The target was a DUF5133 domain-containing protein from Streptomyces, possibly a single domain of it. Its site was a mostly helical surface, with several acidic side chains, adjoining a loop near the C-terminus.

Target sequence: MLRPHPTFLYNLLETHAELRDLQAREDSADVRRRLEDVSYTLCVSTGTRTPEAALAAAKALLAGVASQDDSLLAA

Starting nanobody (VHH): EVQLVESGGGVVQPGGSLRLSCAASGFIFGDHPMYWYRQAAGIERELIASIDIIDRTSYVKSVKGRFTISRDNSENTMYLQMNSLRAEDTGLYYCAKRALDYYSDPYDPSGADFYWGQGTLVTVSS

The predicted pose of the binder on its target:
Amino acid sequence: MLRPHPTFLYNLLETHAELRDLQAREDSADVRRRLEDVSYTLCVSTGTRTPEAALAAAKALLAGVASQDDSLLAA
Amino acid sequence: EVQLVESGGGVVQPGGSLRLSCAASGFIFGDHPMYWYRQAAGIERELIASIDIIDRTSYVKSVKGRFTISRDNSENTMYLQMNSLRAEDTGLYYCAKRALDYYSDPYDPSGADFYWGQGTLVTVSS
């Protein structure tokens, strides 16, 4: 599995969190499908088989990678 | 409903310190990046600090080394510790959280709007 770009993982994780919040407010078939799609993409991107493993793996990958994204102003 | 309430602003002399708080509700606090912005008179709001979902922090150059963002997920509260304050730090300070709605792009949330608090005023003057 090719290692995903850190910005892509950040976007997926933020999108996953926002979809979970949206599901809590407006649980619908469309919201569930969107959450399943993002969860699947996370699994594929991290080489894992469950959403829980994908979240943990994505966070671990990000923790091990230095980021100098222009939207994050770090030294 | 998402609510953000800032507090801790006040009047302080140059070189002084303040600690701002942002009390949050209506979402799973620890699963979201959070942001501090500030706005001086006549200027657009500017991002000054962020904390991401793995608690990694980032700062703009003008505050790095002087300001510290942190959060306590058990209390749903984000903080901004401001040390070595300067007159240029005067402004209205906001905490912020990105807002997804039903029509937001789930793969690129960067275009999403924000939830804002009311702001807390910091005045640095002698």
């Amino acid at each position: 599995m090719l290692r995903p770009h850190p910005t892509f993982l950040y976007n997926l994780l933020e999108t996953h969190a926002e979809l979970r919040d949206l599901q809590a407010r407006e649980d619908s078939a469309d919201v569930r499908r969107r959450l399943e799609d993002v969860s699947y993409t996370l699994c594929v991107s991290t080489g894992t088989r469950t959403p829980e493993a994908a979240l943990a793996a994505a966070k671990a990958l990000l923790a091990g990678v230095a980021s100098q994204d222009d939207s994050l102003l770090a030294a | 409903e998402v609510q953000l309430v800032e507090s801790g602003g006040g009047v302080v002399q140059p070189g002084g310190s303040l600690r701002l708080s942002c009390a949050a509700s209506g979402f799973i606090f620890g699963d979201h990046p959070m942001y501090w912005y500030r706005q001086a008179a006549g200027i657009e709001r500017e991002l000054i600090a962020s904390i991401d979902i793995i608690d990694r922090t980032s700062y703009v150059k003008s505050v790095k080394g002087r300001f510290t963002i942190s959060r306590d997920n058990s209390e749903n509260t984000m903080y901004l510790q401001m040390n070595s304050l300067r007159a240029e730090d005067t402004g209205l300070y906001y905490c912020a959280k990105r807002a997804l709605d039903y029509y937001s792009d789930p793969y690129d949330p960067s275009g999403a709007d924000f939830y804002w608090g009311q702001g807390t005023l910091v005045t640095v003057s002698s």

All structures and effects described here were computed, and none was confirmed by experiment. Numbering is sequential along each chain rather than by an antibody scheme.

Initially, the binder's CDR1 and CDR3 met the acidic face formed by target Glu14, Glu18 and Asp21, while CDR2 lay against target Tyr10, Leu13, Lys59, Leu62 and Ala63. Every replacement was made in the best binder so far, called the working design.

The variant p.His32Leu + p.Lys97Arg + p.Asp105Leu was predicted to be deleterious. In CDR1, His32 had hydrogen-bonded to target Glu18 and Asp21. In CDR3, Lys97 had formed a salt bridge with target Glu18, while Asp105 had no steady partner. The variant could not be placed reliably. Leucine's side chain cannot hydrogen-bond to acids, which may have mattered at position 32.

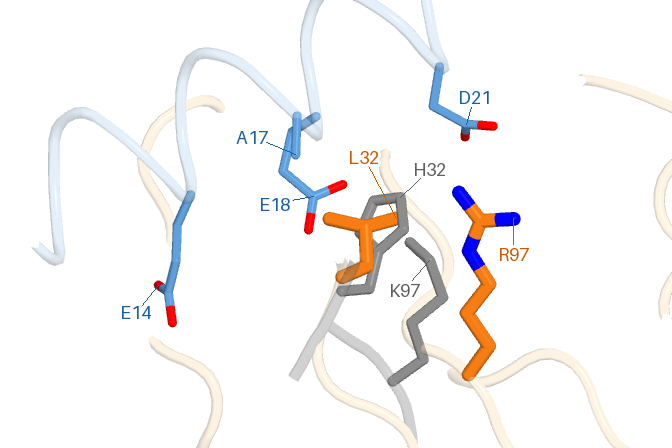
Replacements p.His32Leu + p.Lys97Arg, with old side chains gray, new ones orange, and target Glu14, Ala17, Glu18 and Asp21 blue. These views use one predicted model apiece and draw its polar contacts as dashes; the description keeps to bonds found in a majority of the models.

With p.Ile54Pro + p.Leu100Trp + p.Asp101Asn, computed binding went down. Binder Ile54 had rested against target Lys59, Leu62 and Ala63, and binder Leu100 against target Glu18; Asp101 had no lasting contact. No dependable complex emerged, so distortion of CDR2 by proline and crowding by tryptophan remained conjectures.

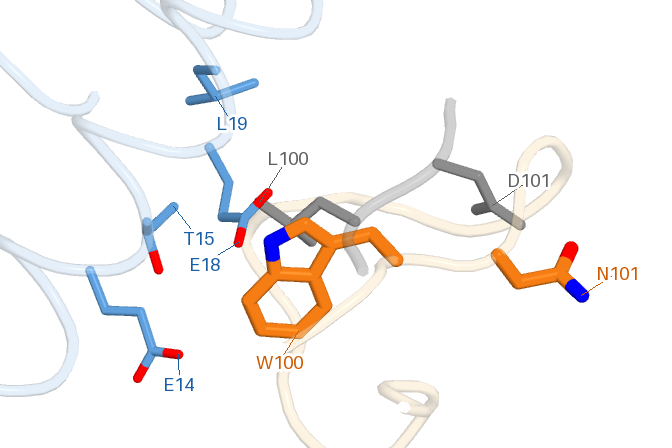
Replacements p.Leu100Trp + p.Asp101Asn, overlaid on the earlier pose, with target Glu14, Thr15, Glu18 and Leu19.

The CDR2 replacement p.Ser58Thr was predicted to be neutral. Ser58 had only grazed target Leu73, and threonine keeps the hydroxyl while adding a methyl group. The variant's placement was uncertain, and it was not kept.

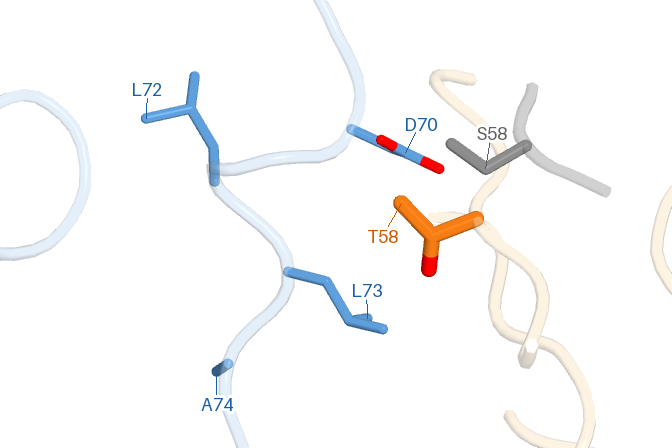
Replacement p.Ser58Thr near target Asp70, Leu72, Leu73 and Ala74.

Predicted binding was about the same for p.Pro33Asn + p.Ile54Asp + p.Pro109Asn, although the binder sat differently. Binder Asn33 kept proline's contact with target Glu14 and added hydrogen bonds to target Thr15 and the Asn11 backbone. Binder Asp54 lost the isoleucine's packing, and Asn109 left target Asn11 and Glu14 to brush Asp21. Gains and losses may have cancelled, and the working design stayed.

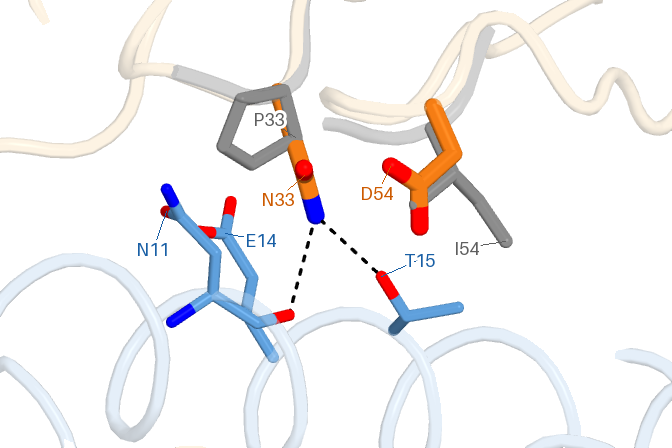
Replacements p.Pro33Asn + p.Ile54Asp, with the old binder overlaid on the new pose, beside target Asn11, Glu14 and Thr15.

The variant p.Tyr35Met + p.Ile54Arg + p.Pro109Asn was expected to be a weaker binder. Binder Tyr35 had scarcely reached target Glu14, but Ile54 had packed around target Leu62, and Pro109 against target Asn11 and Glu14. Making both packing residues polar may have been costly, though no reliable structure showed this, and the previous variant had tolerated polar residues at both.

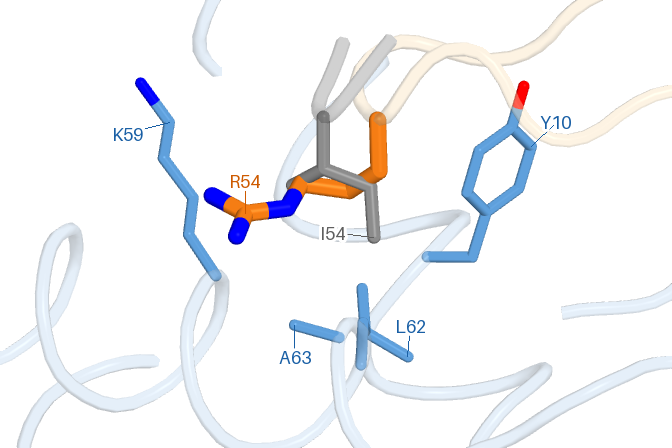
Replacement p.Ile54Arg with target Tyr10, Lys59, Leu62 and Ala63.

In CDR3, p.Tyr103Asp left computed binding essentially unchanged. The tyrosine had no regular partner, whereas aspartate formed a salt bridge with target Arg34. Such pairs often barely repay the cost of shedding water, a possible explanation here. The replacement was not retained.

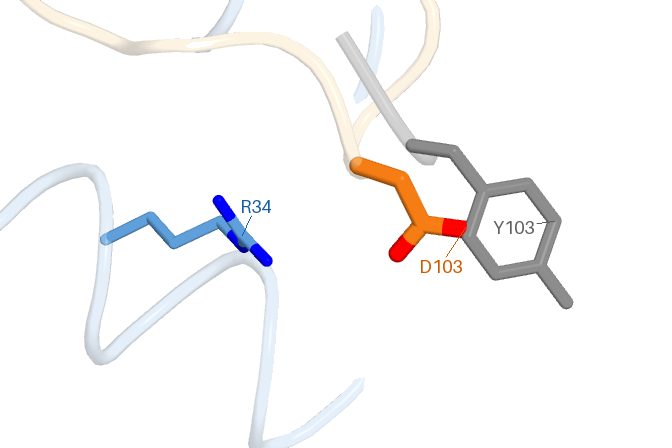
Replacement p.Tyr103Asp beside target Arg34.

The combination p.Leu100Tyr + p.Tyr102Arg + p.Tyr103Gln was predicted to be neutral and was not carried forward. Binder Tyr100 spread over target Thr15, Glu18 and Leu19 but lacked leucine's backbone hydrogen bond to Glu18. Binder Arg102 traded contacts with target Asp30 and Val31 for a salt bridge to Glu26, and binder Gln103 stayed unengaged. The exchange was apparently even.

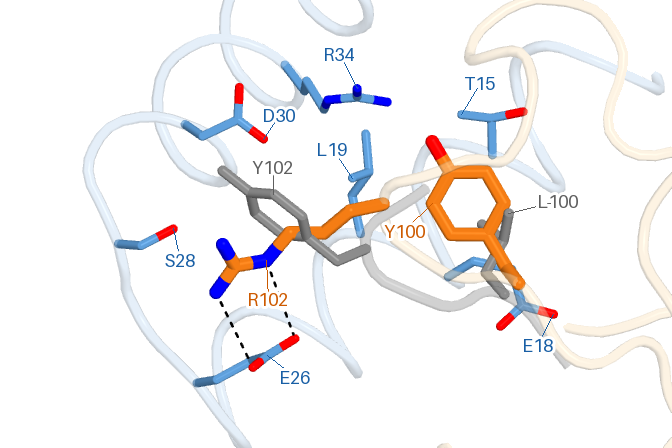
Replacements p.Leu100Tyr + p.Tyr102Arg with target Thr15, Glu18, Leu19, Glu26, Asp30 and Arg34.

For p.Leu100Ile, predicted binding held level. The branched isoleucine lay against target Glu14 as well as Glu18, but the backbone hydrogen bond to Glu18 disappeared. Binder Tyr102 also lost its hydrogen bond to target Asp30 and its packing against Val31. The starting sequence remained the working design.

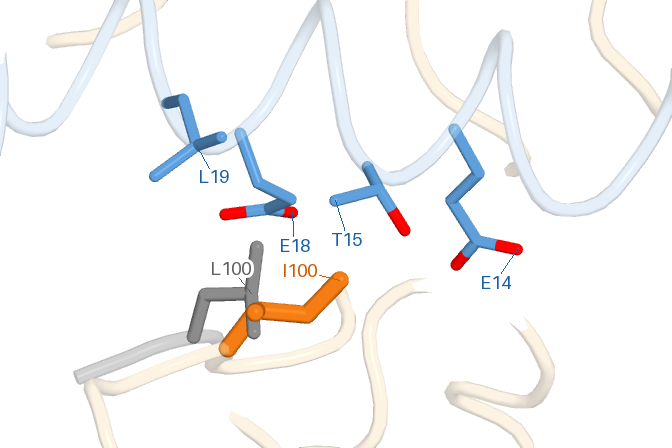
Replacement p.Leu100Ile with target Glu14, Thr15, Glu18 and Leu19.

The variant p.His32Tyr + p.Ala99Glu + p.Pro109Leu was expected to be a much stronger binder and became the working design. Binder Tyr32 lay against target Ala17 and Glu18, hydrogen-bonded to their backbone and preserved the bond to Asp21. Binder Leu109 covered target Asn11 and Glu14, as proline had, while Glu99 made no steady contact where alanine had skimmed target Glu18. Elsewhere, binder Arg56 gained hydrogen bonds to the backbone of target Leu62 and Ala63, Leu100 reached target Glu14, and Tyr102 loosened from target Asp30 and Val31. Tyrosine's longer reach and leucine's flexibility may have fitted the helix better, but no replacement was tested alone.

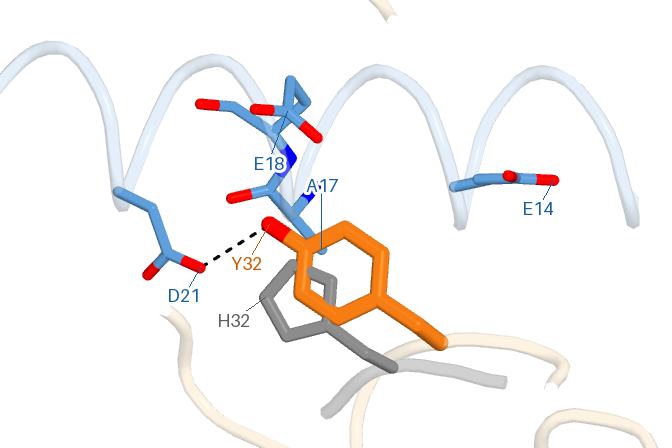
Replacement p.His32Tyr with target Glu14, Ala17, Glu18 and Asp21.

With p.Ile28Thr + p.Ser58Thr + p.Leu100Ile, computed binding went up, and all three were kept. In CDR1, Thr28 retained a backbone hydrogen bond to target Asp21 and replaced isoleucine's packing with a side-chain hydrogen bond, a natural match for a carboxylate. Binder Thr58 lost touch with target Leu73, Ile100 kept leucine's partners, and binder Tyr107 gained a backbone hydrogen bond to target Asn11. Thr28 was a plausible contributor because the other two replacements had been neutral alone, although in an earlier background.

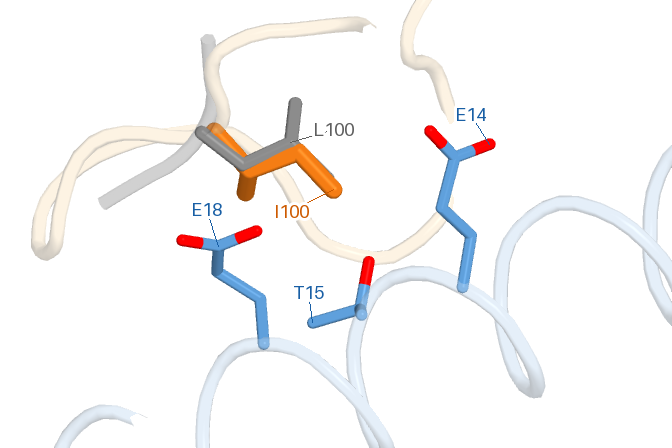
Replacement p.Leu100Ile beside target Glu14, Thr15 and Glu18.

Predicted binding for p.Tyr32His + p.Arg56Leu + p.Pro106Trp was far weaker. The variant removed the tyrosine that had engaged target Ala17, Glu18 and Asp21, the arginine bonded to the backbone of target Ala63, and the proline resting on target Thr15. Lost hydrogen bonds were a possible cause, but there was no trustworthy structure to inspect.

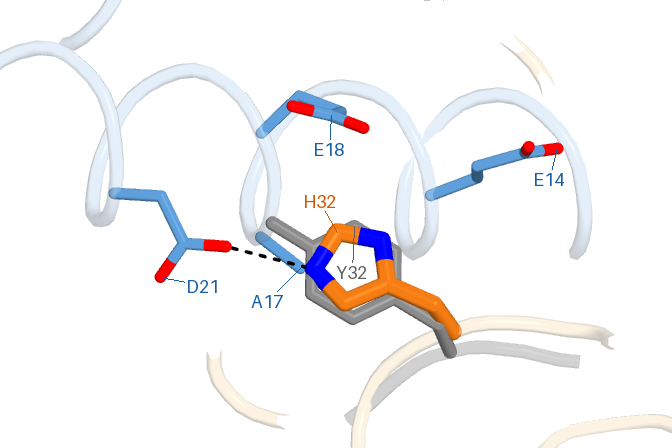
Replacement p.Tyr32His with target Glu14, Ala17, Glu18 and Asp21.

The CDR1 replacement p.Pro33Trp was predicted to be strongly deleterious. Proline had sat against target Glu14; tryptophan touched both Glu14 and Tyr10 and added a backbone hydrogen bond to Glu14. However, the binder shifted: its Arg98 lost packing against target Glu14, and its Tyr107 lost contacts with target Asn11 and Leu12. The bulky ring probably made room for itself at the expense of CDR3.

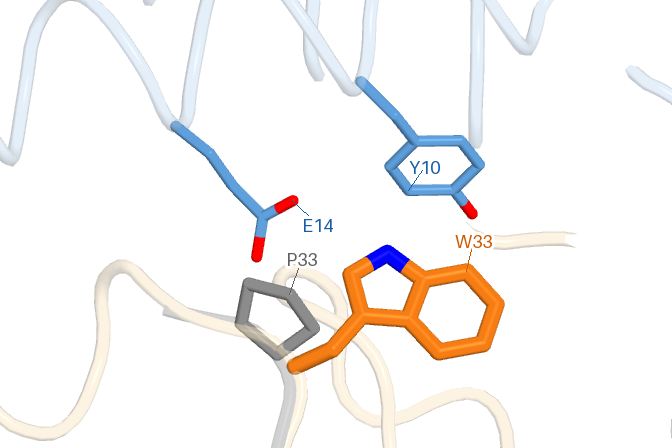
Replacement p.Pro33Trp beside target Tyr10 and Glu14.

With p.Arg56Met + p.Pro106Gln + p.Leu109Tyr, computed binding went down sharply. The original residues had contacted target Ala63, Thr15, and the Asn11 and Glu14 pair, respectively, and the variant found no convincing placement. Methionine cannot reproduce arginine's hydrogen bonding. Both variants lacking binder Arg56 fared badly, which suggested a role for it without isolating one.

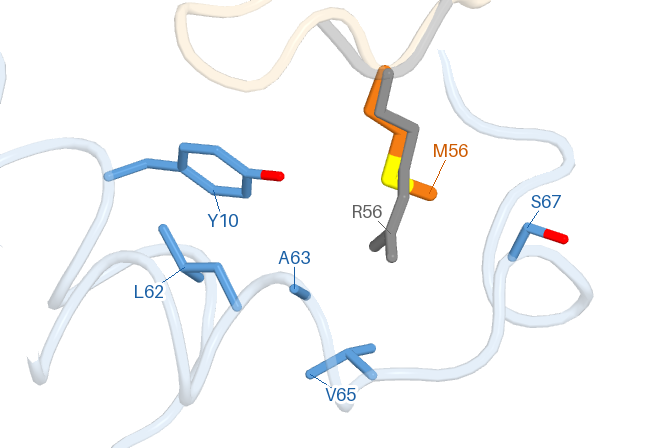
Replacement p.Arg56Met, overlaid on the earlier pose, with target Tyr10, Leu62, Ala63, Val65 and Ser67.

The CDR2 replacement p.Ile53Val was predicted to be beneficial and entered the working design. Isoleucine had touched target Tyr10 and Leu13, whereas valine, one carbon smaller, touched only Tyr10. Binder framework residue Lys64 gained a hydrogen bond to the backbone of target Asp70. The smaller side chain may have let the binder settle more favorably, since the local contacts alone did not explain the gain.

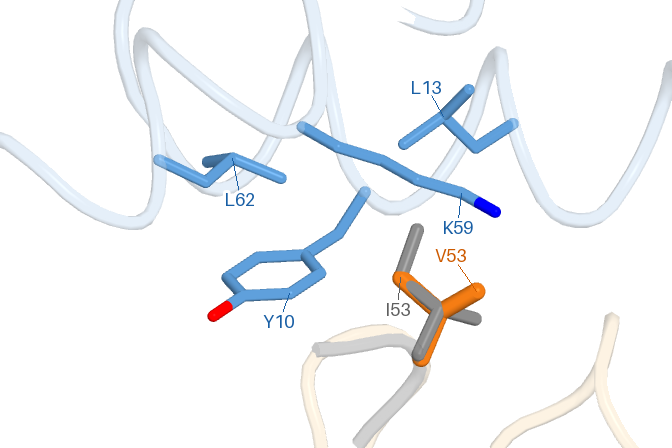
Replacement p.Ile53Val with target Tyr10, Leu13, Lys59 and Leu62.

The variant p.Pro106Trp was expected to bind about equally well and was not kept. Proline had contacted target Thr15 and Arg34; tryptophan also reached Leu12 and Val38 and made a backbone hydrogen bond to Asn11. Perhaps offsetting this, binder Lys64 lost its bond to target Asp70, and binder Tyr102 left target Leu19. This tolerance pointed to positions 32 and 56 as likelier causes of the earlier loss involving Trp106.

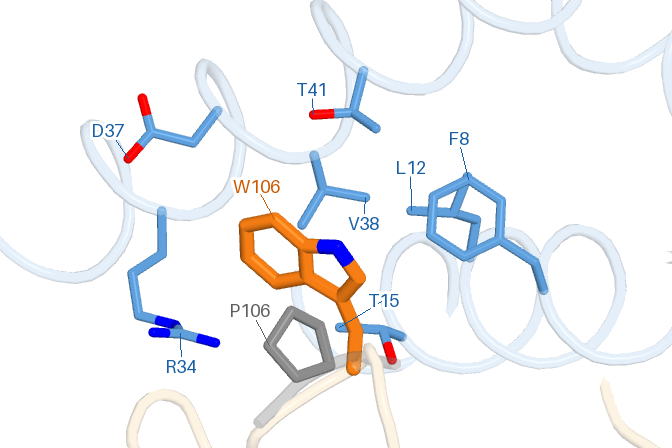
Replacement p.Pro106Trp with target Phe8, Leu12, Thr15, Arg34, Asp37, Val38 and Thr41.

For p.Thr58Val + p.Arg98Ile + p.Ile100Leu, predicted binding was much weaker. In the working design, Thr58 had by then come to rest on target Ser71 and Leu73, Arg98 formed a salt bridge with target Glu14, and Ile100 lay across target Glu14 and Glu18. The variant could not be positioned with confidence. Loss of the salt bridge seemed the likeliest cause, as the other replacements were more conservative.

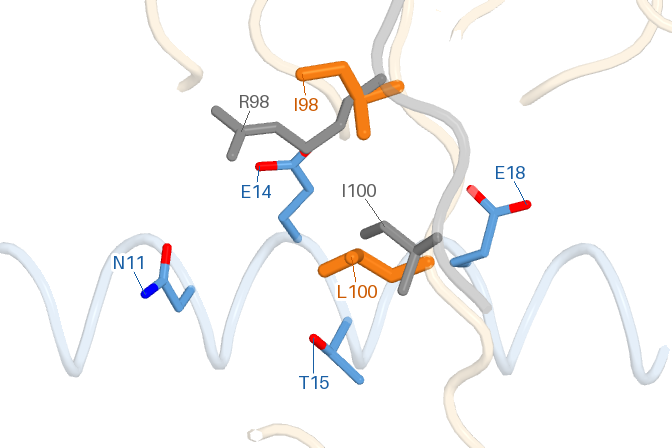
Replacements p.Arg98Ile + p.Ile100Leu, overlaid on the earlier pose, with target Asn11, Glu14, Thr15 and Glu18.

The best design overall carried p.Ile28Thr + p.His32Tyr + p.Ile53Val + p.Ser58Thr + p.Ala99Glu + p.Leu100Ile + p.Pro109Leu. Its predicted binding was far stronger than at the start, and its interface was modelled with moderate confidence.

Final sequence: EVQLVESGGGVVQPGGSLRLSCAASGFTFGDYPMYWYRQAAGIERELIASIDVIDRTTYVKSVKGRFTISRDNSENTMYLQMNSLRAEDTGLYYCAKREIDYYSDPYDLSGADFYWGQGTLVTVSS

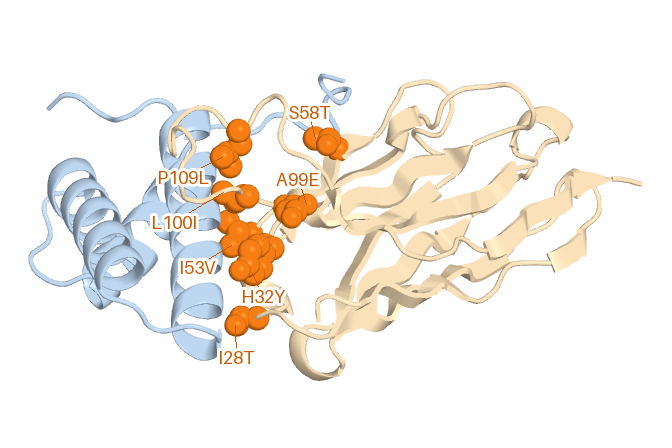
The whole final complex, with the target pale blue, the binder pale orange and side chains that differ from the start as orange spheres.

Overall, the predictions favored a binder that met the target's acidic helix with hydrogen-bond donors and positive charge: Thr28 and Tyr32 at target Asp21, Lys97 at target Glu18, and Arg98 at target Glu14. Alongside these, they favored compact or medium nonpolar side chains, namely binder Pro33, Ile100 and Leu109, with aromatic Tyr102 and Tyr107 covering nearby hydrophobic patches. In CDR2, the preferred arrangement had a small Val53 on target Tyr10, a hydrophobic Ile54 near target Leu62, and Arg56 donating hydrogen bonds to the target backbone. The predictions disfavored tryptophan at binder position 33 and combinations that removed Arg56, Arg98 or the hydrogen bonding at position 32. An added salt bridge at position 103 or a larger side chain at 106 brought no predicted gain.